# Substitutions in a minibinder for extracellular matrix protein 1

The target is extracellular matrix protein 1 from Cypriniformes, possibly a single domain of it.

Target sequence: MHLEPYFPPAKPSLENLNAICLHGNGRPRFPASSISSSHYGYFHRAGTAVNRVEVWFSECCQKGVTYGCQQIVCCAKQAWETALSLFCFEEYSAMTSAHECCEKQGEERWNCFERQAPNPTFQPLSGYRAPIVPLDMIFTWDPNTC

Starting binder: SRLRRHLERLARSGTPEQIADYLQYLLFRFWNRSRGLSRAEQEERFRRLARAVVRDPEVARIGAQILRELGEEELLRIFLEVAREYAAQ

Computed backbone of the complex, before any changes:
Amino acid sequence: MHLEPYFPPAKPSLENLNAICLHGNGRPRFPASSISSSHYGYFHRAGTAVNRVEVWFSECCQKGVTYGCQQIVCCAKQAWETALSLFCFEEYSAMTSAHECCEKQGEERWNCFERQAPNPTFQPLSGYRAPIVPLDMIFTWDPNTC
Amino acid sequence: SRLRRHLERLARSGTPEQIADYLQYLLFRFWNRSRGLSRAEQEERFRRLARAVVRDPEVARIGAQILRELGEEELLRIFLEVAREYAAQ
Repeated sequence: MHLEPYFPPAKPSLENLNAICLHGNGRPRFPASSISSSHYGYFHRAGTAVNRVEVWFSECCQKGVTYGCQQIVCCAKQAWETALSLFCFEEYSAMTSAHECCEKQGEERWNCFERQAPNPTFQPLSGYRAPIVPLDMIFTWDPNTC
Repeated sequence: SRLRRHLERLARSGTPEQIADYLQYLLFRFWNRSRGLSRAEQEERFRRLARAVVRDPEVARIGAQILRELGEEELLRIFLEVAREYAAQ
């Protein structure tokens, strides 16, 4: 199992939407076996956010049979904001750069996370195939705010 | 540096959980910043990180345990080398 995180997840855009949808199974996940239950910490919080957003990206991408690219990007952006908001609700370590982003509000928070994302083009990891990771949370987008 | 100050604060007053949490963050940061660099450059960056981490025995113990639990055998080997070098000073 390869544990090289792409955290925080990059901000969705029209420019990267194709990669988001085509390469999702090639981007690393953090399955429960890789996140020790005896040492809950940064790996668990960051890994949970990545697992959530990747599943939700896949769900947004599946809506492409009904919606156009602008609406799929909007769905992905809402998923991204939701995953990071949940991360920030759980983040307690004041010494991390992710905590610095969580202390910001509105667009300053999103810009902070966007600047720190290591994989803005959503490139896959060669030879990697994502496992199925069950989620504890359902995401529902609001198309009316697009 | 902020890294040095944070590690010193954790060594002085951090719980094992707080120390582990910050070290996990530092490892993520190392991977993110080292992606795409040569193997030699990655190793040198990791040695610099390890030199900061091994200054306190409890922080070093937790760092080694994290690397061991992840199965990061090469990083662990390097980390223990740095720890031995520091102890010999």

All structures and effects on binding here are computed, not measured in experiments.

## F28→Y and R35→K

The starting binder is the first parent. Its F28, on helix 2, packs against target P5, Y42, F43 and A46, while loop residue R35 rests on target Y6. Is this mutant predicted to bind more tightly?

Result: No, far more weakly. It has no reliable pose. Perhaps the added hydroxyl suits the largely nonpolar patch poorly, but either substitution could be responsible.

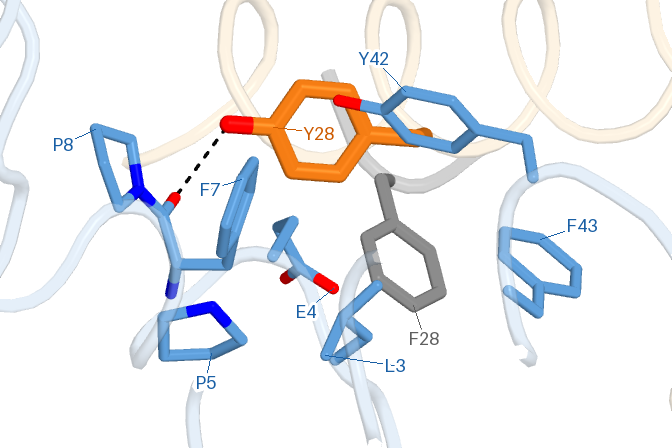
F28→Y near target P5, Y42 and F43, with the old side chain gray, the new one orange and target residues blue. Here and below, any dashes link polar atoms that lie close in one sampled model; the text goes by what most predictions agree on, which may be fewer bonds.

## F28→R and R35→E

The same two contact positions now take a positive and a negative charge. Would predicted binding be worse or better?

Result: Much worse. Again no dependable pose emerges. Burying arginine among nonpolar groups is probably costly, though the charge reversal at 35 may also matter.

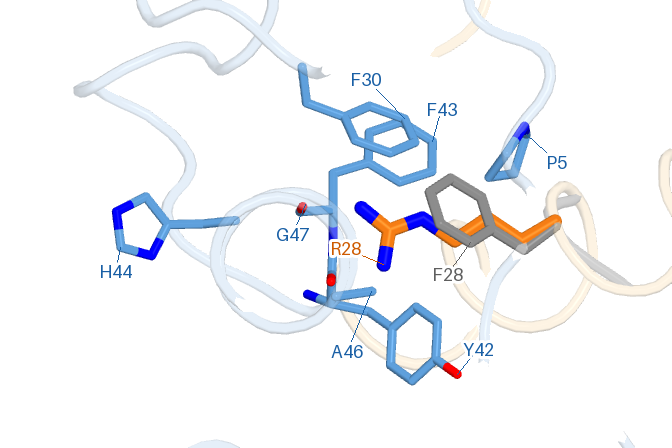
F28→R, laid onto the parent's pose, near target Y42, F43 and A46.

## H6→V and W31→H

Binder H6, on helix 1, touches target M95, and W31, on helix 2, lies against target L3 and E4. Is modelled binding up, down or flat?

Result: Down. V6 makes no steady contact, and H31 keeps only target E4. Both side chains shrink, which probably leaves less target surface covered.

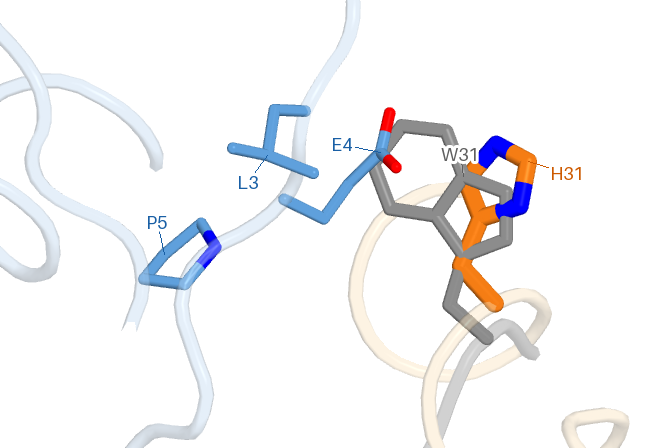
W31→H beside target L3, E4 and P5.

## H6→K and F28→M

Suppose lysine replaces the binder histidine touching target M95, and methionine replaces the phenylalanine on target P5, Y42, F43 and A46. Is a poorer binder expected?

Result: No, a better one, which becomes the parent. K6 packs against target M95 and hydrogen-bonds to its backbone. M28 retains target Y42, F43 and A46. Lysine's reach and methionine's flexible, nonpolar chain may both help, but their effects cannot be separated.

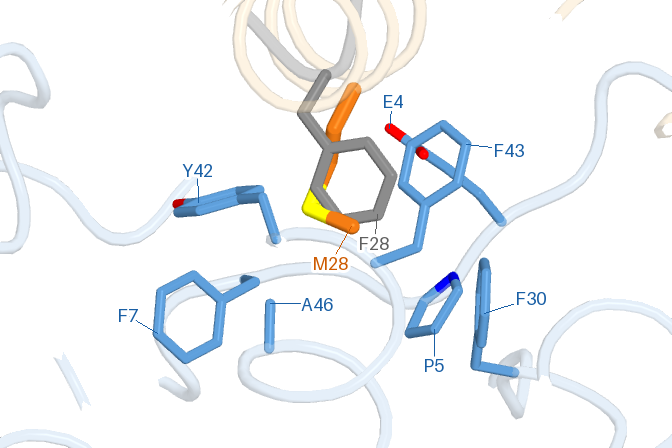
F28→M among target Y42, F43 and A46.

## E17→H and Q24→I

On binder helix 2, E17 has no steady target contact, whereas Q24 packs on target F43 and hydrogen-bonds to the backbone of target Y42 and F43. Does the mutant bind more tightly in the model?

Result: No, much more weakly. H17 bonds to the backbone of target A94 and I24 packs on target Y40, Y42 and F43, but the pose shifts and binder K6 and L10 leave target M95. Isoleucine's side chain cannot make glutamine's hydrogen bonds, a plausible cost.

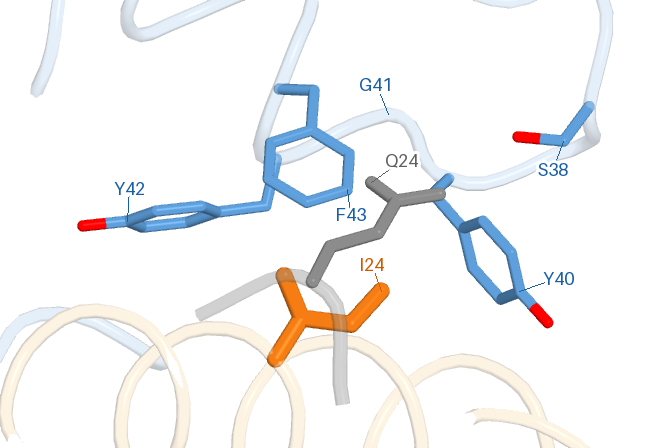
Q24→I beside target Y40, Y42 and F43.

## Y25→I

Binder Y25, on helix 2, packs against target Y42 and T96 and hydrogen-bonds to target S97, including its backbone. Would isoleucine be worse or better for predicted binding?

Result: Far worse. I25 keeps only target Y42, and the pose shifts. Tyrosine's long ring and hydroxyl seem to bridge two parts of the target that isoleucine cannot span.

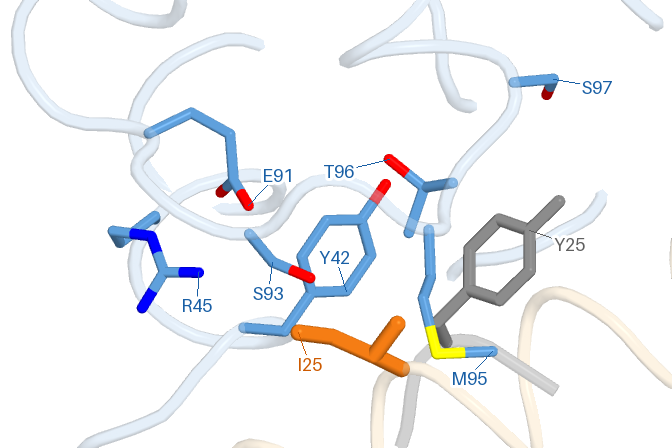
Y25→I near target Y42, T96 and S97.

## E17→R and E72→I

Binder E17 lacks a steady contact, and loop residue E72 touches target H2. Up, down or flat for computed binding?

Result: Sharply down, with no trustworthy pose. Removing two negative charges and adding a positive one may be unfavorable, but the parent's sparse contacts here do not explain the drop.

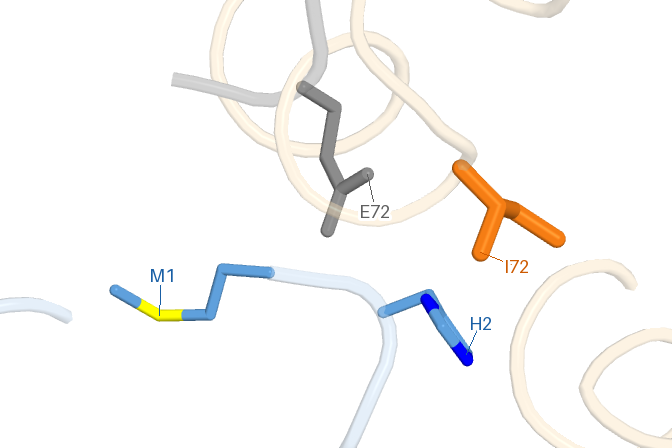
E72→I, laid onto the parent's pose, near target M1 and H2.

## I66→V

Binder I66, on helix 4, does not consistently touch the target. Suppose it were valine: would the model give a poorer binder?

Result: No, one about as good, and the parent stays. V66 also makes no steady contact, so losing a methyl group probably matters little.

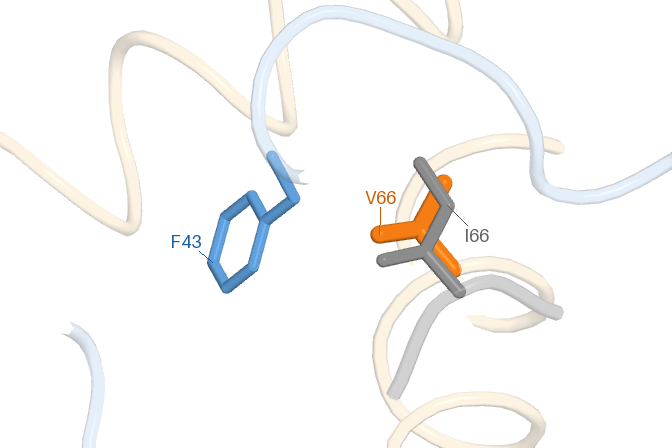
I66→V near target F43.

## M28→K

Binder M28 nestles against target Y42, F43 and A46. Is lysine predicted to bind more tightly?

Result: No, far more weakly, and without a reliable pose. Lysine is also long and flexible, so its charge is the likely problem in this nonpolar patch.

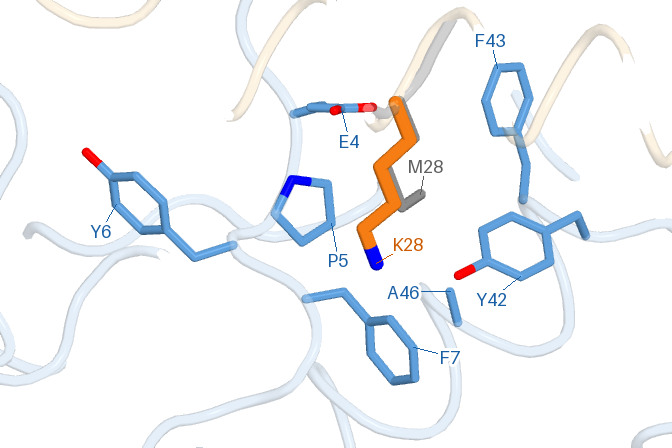
M28→K, laid onto the parent's pose, near target Y42, F43 and A46.

## K6→G and Q24→M

Binder K6 hydrogen-bonds to the backbone of target M95, and Q24 to that of target Y42 and F43. Would these replacements make expected binding worse or better?

Result: Much worse. G6 only grazes target M95, and M24 packs on target Y40 and F43 without the hydrogen bonds. Either loss could contribute, and glycine may also loosen helix 1.

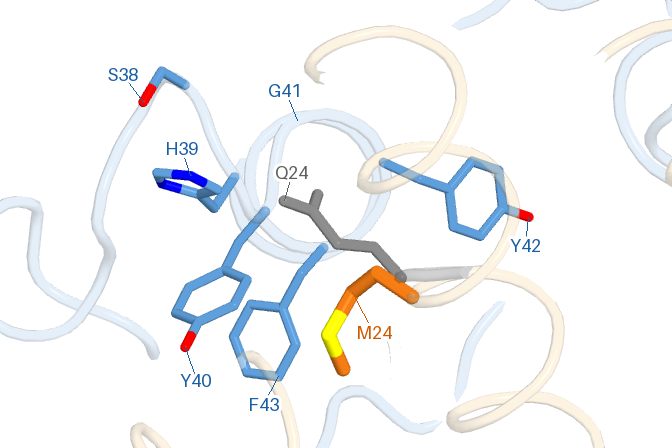
Q24→M beside target Y40, Y42 and F43.

## L27→Y

Binder L27, on helix 2, packs against target F43. With tyrosine there, is predicted binding up, down or flat?

Result: Up, and this mutant becomes the parent. Y27 keeps target F43 while packing on and hydrogen-bonding to target E4. Binder N32 and R35 gain backbone bonds to target P5 and H2, respectively. A ring with a polar tip appears to suit this boundary between aromatic and acidic residues.

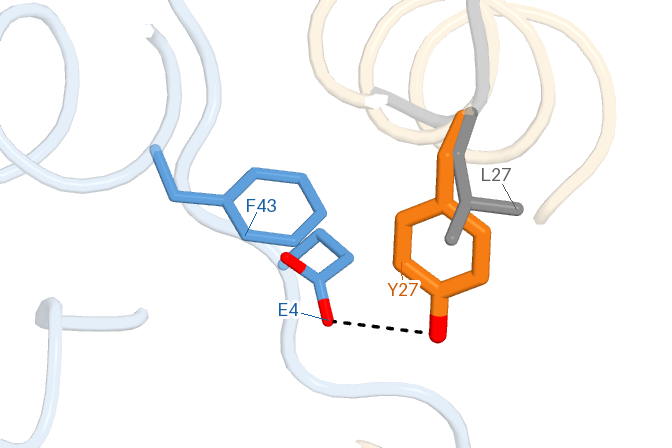
L27→Y with target E4 and F43.

## Y25→Q and R35→E

Binder Y25 spans target Y42, T96 and S97. R35 now hydrogen-bonds to target H2, E4 and Y6 and packs on target Y6 and L125. Suppose both change: is a poorer binder predicted?

Result: Yes, a far poorer one. Q25 keeps target Y42 and the S97 backbone but loses T96, and E35 has no steady contact. Glutamate cannot donate arginine's hydrogen bonds, though the missing ring at 25 may share the blame.

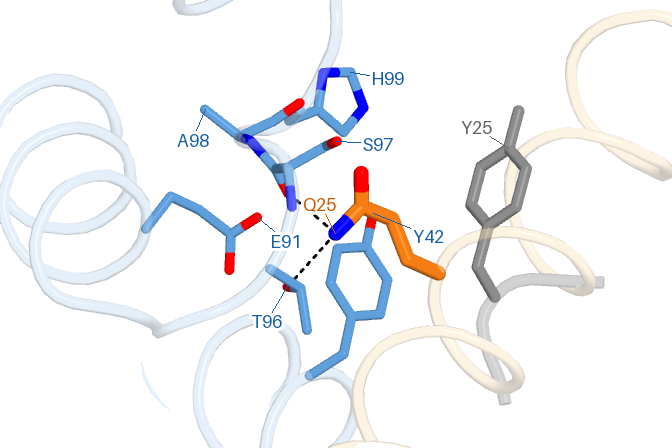
Y25→Q near target Y42, T96 and S97.

## Y25→K

Lysine now replaces the binder tyrosine that links target Y42 to T96 and S97. Is modelled binding tighter than the parent's?

Result: No, it is weaker. K25 forms a salt bridge with target E91 and bonds to target T96 and S97, but sits near the like-charged target R45. The pose shifts, pulling binder K6 and L10 off target M95. New polar contacts apparently cannot replace the ring's fit.

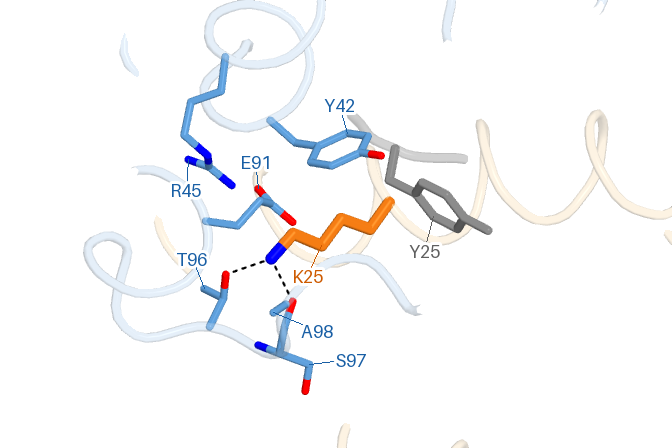
Y25→K among target Y42, R45, E91 and T96.

## E72→K

Binder E72 hydrogen-bonds to target H2. Would reversing its charge make computed binding worse or better?

Result: Neither, so the parent stays. K72 forms a salt bridge with target E4, while binder Y27 stops packing on that residue and W31 leaves target H2. Gains and losses may cancel.

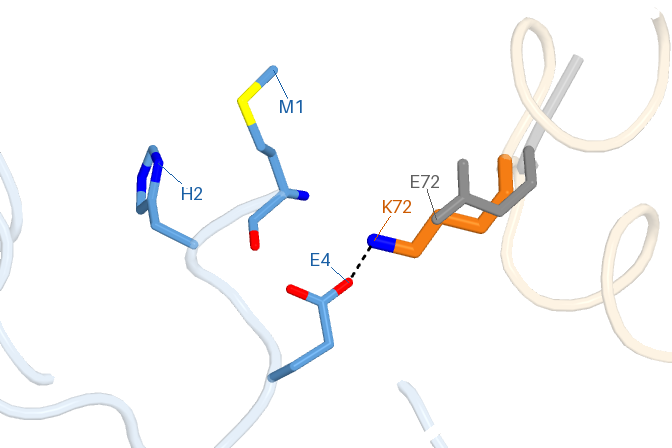
E72→K near target H2 and E4.

## D21→R and N32→H

On binder helix 2, D21 forms a salt bridge with target R45 and bonds to the backbone of target Y42. N32 bonds to the backbone of target P5 and F7 and packs on target Y6 and P118. Is expected binding up, down or flat?

Result: Far down. The binder adopts a different pose, with neither new residue in steady contact. R21 may be repelled by target R45, and H32 may fit the backbone poorly.

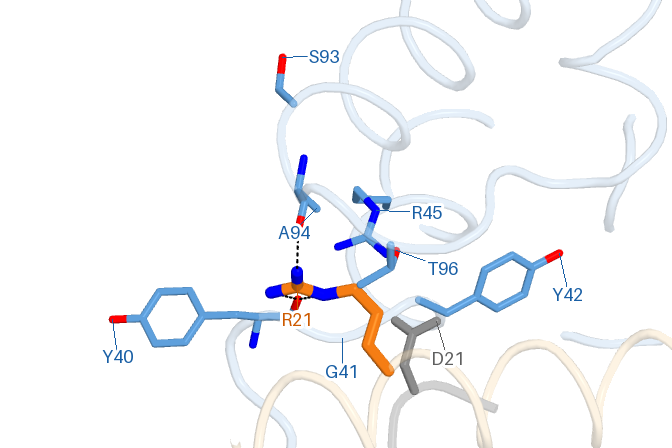
D21→R near target Y42 and R45.

## A20→L and L70→V

Binder A20, on helix 2, has no steady target contact, and L70, on helix 4, packs against target F43. Suppose one grows and the other shrinks: is the predicted binder poorer?

Result: No, it is better, and both substitutions are kept. L20 still makes no steady contact and V70 still touches target F43, so the contacts do not explain the gain.

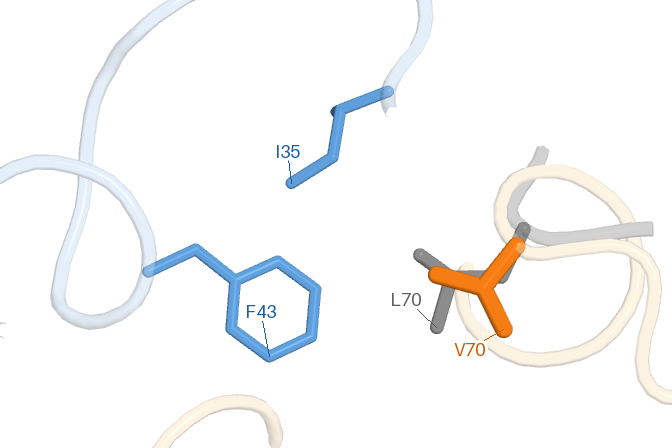
L70→V near target I35 and F43.

## What this target wants from a binder

The best design carries H6→K, A20→L, L27→Y, F28→M and L70→V, and is predicted to bind far better than the start.

Final binder: SRLRRKLERLARSGTPEQILDYLQYLYMRFWNRSRGLSRAEQEERFRRLARAVVRDPEVARIGAQILREVGEEELLRIFLEVAREYAAQ

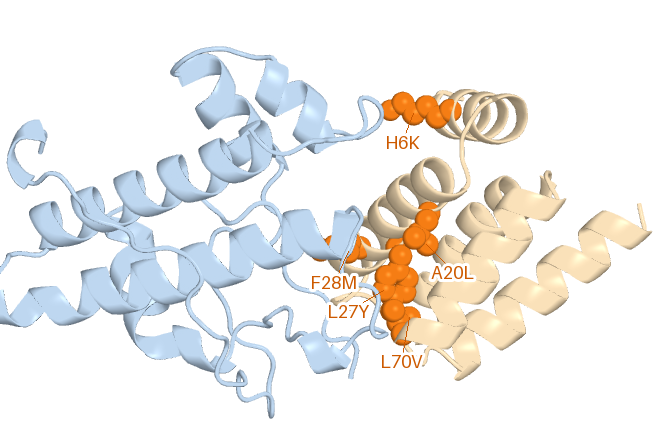
The final complex, with the target pale blue, the binder pale orange and the changed side chains as orange spheres.

The predictions favor an interface built around binder helix 2. Single substitutions give the clearest guidance: tyrosine at 25 to span target Y42 and S97, tyrosine at 27 to join target F43 and E4, and a nonpolar residue such as methionine at 28, against target Y42, F43 and A46.

Paired substitutions suggest, less firmly, keeping binder D21 opposite target R45, Q24 and N32 for backbone hydrogen bonds, and bulky W31 and hydrogen-bonding R35 along the target's N-terminal loop. Lysine at binder position 6 appears to suit target M95, while position 66 tolerates valine and 72 either charge.

The predictions argue against charge at 28, replacing the ring at 25, and trading backbone hydrogen bonds for nonpolar packing at 24. A new salt bridge alone does not ensure better predicted binding.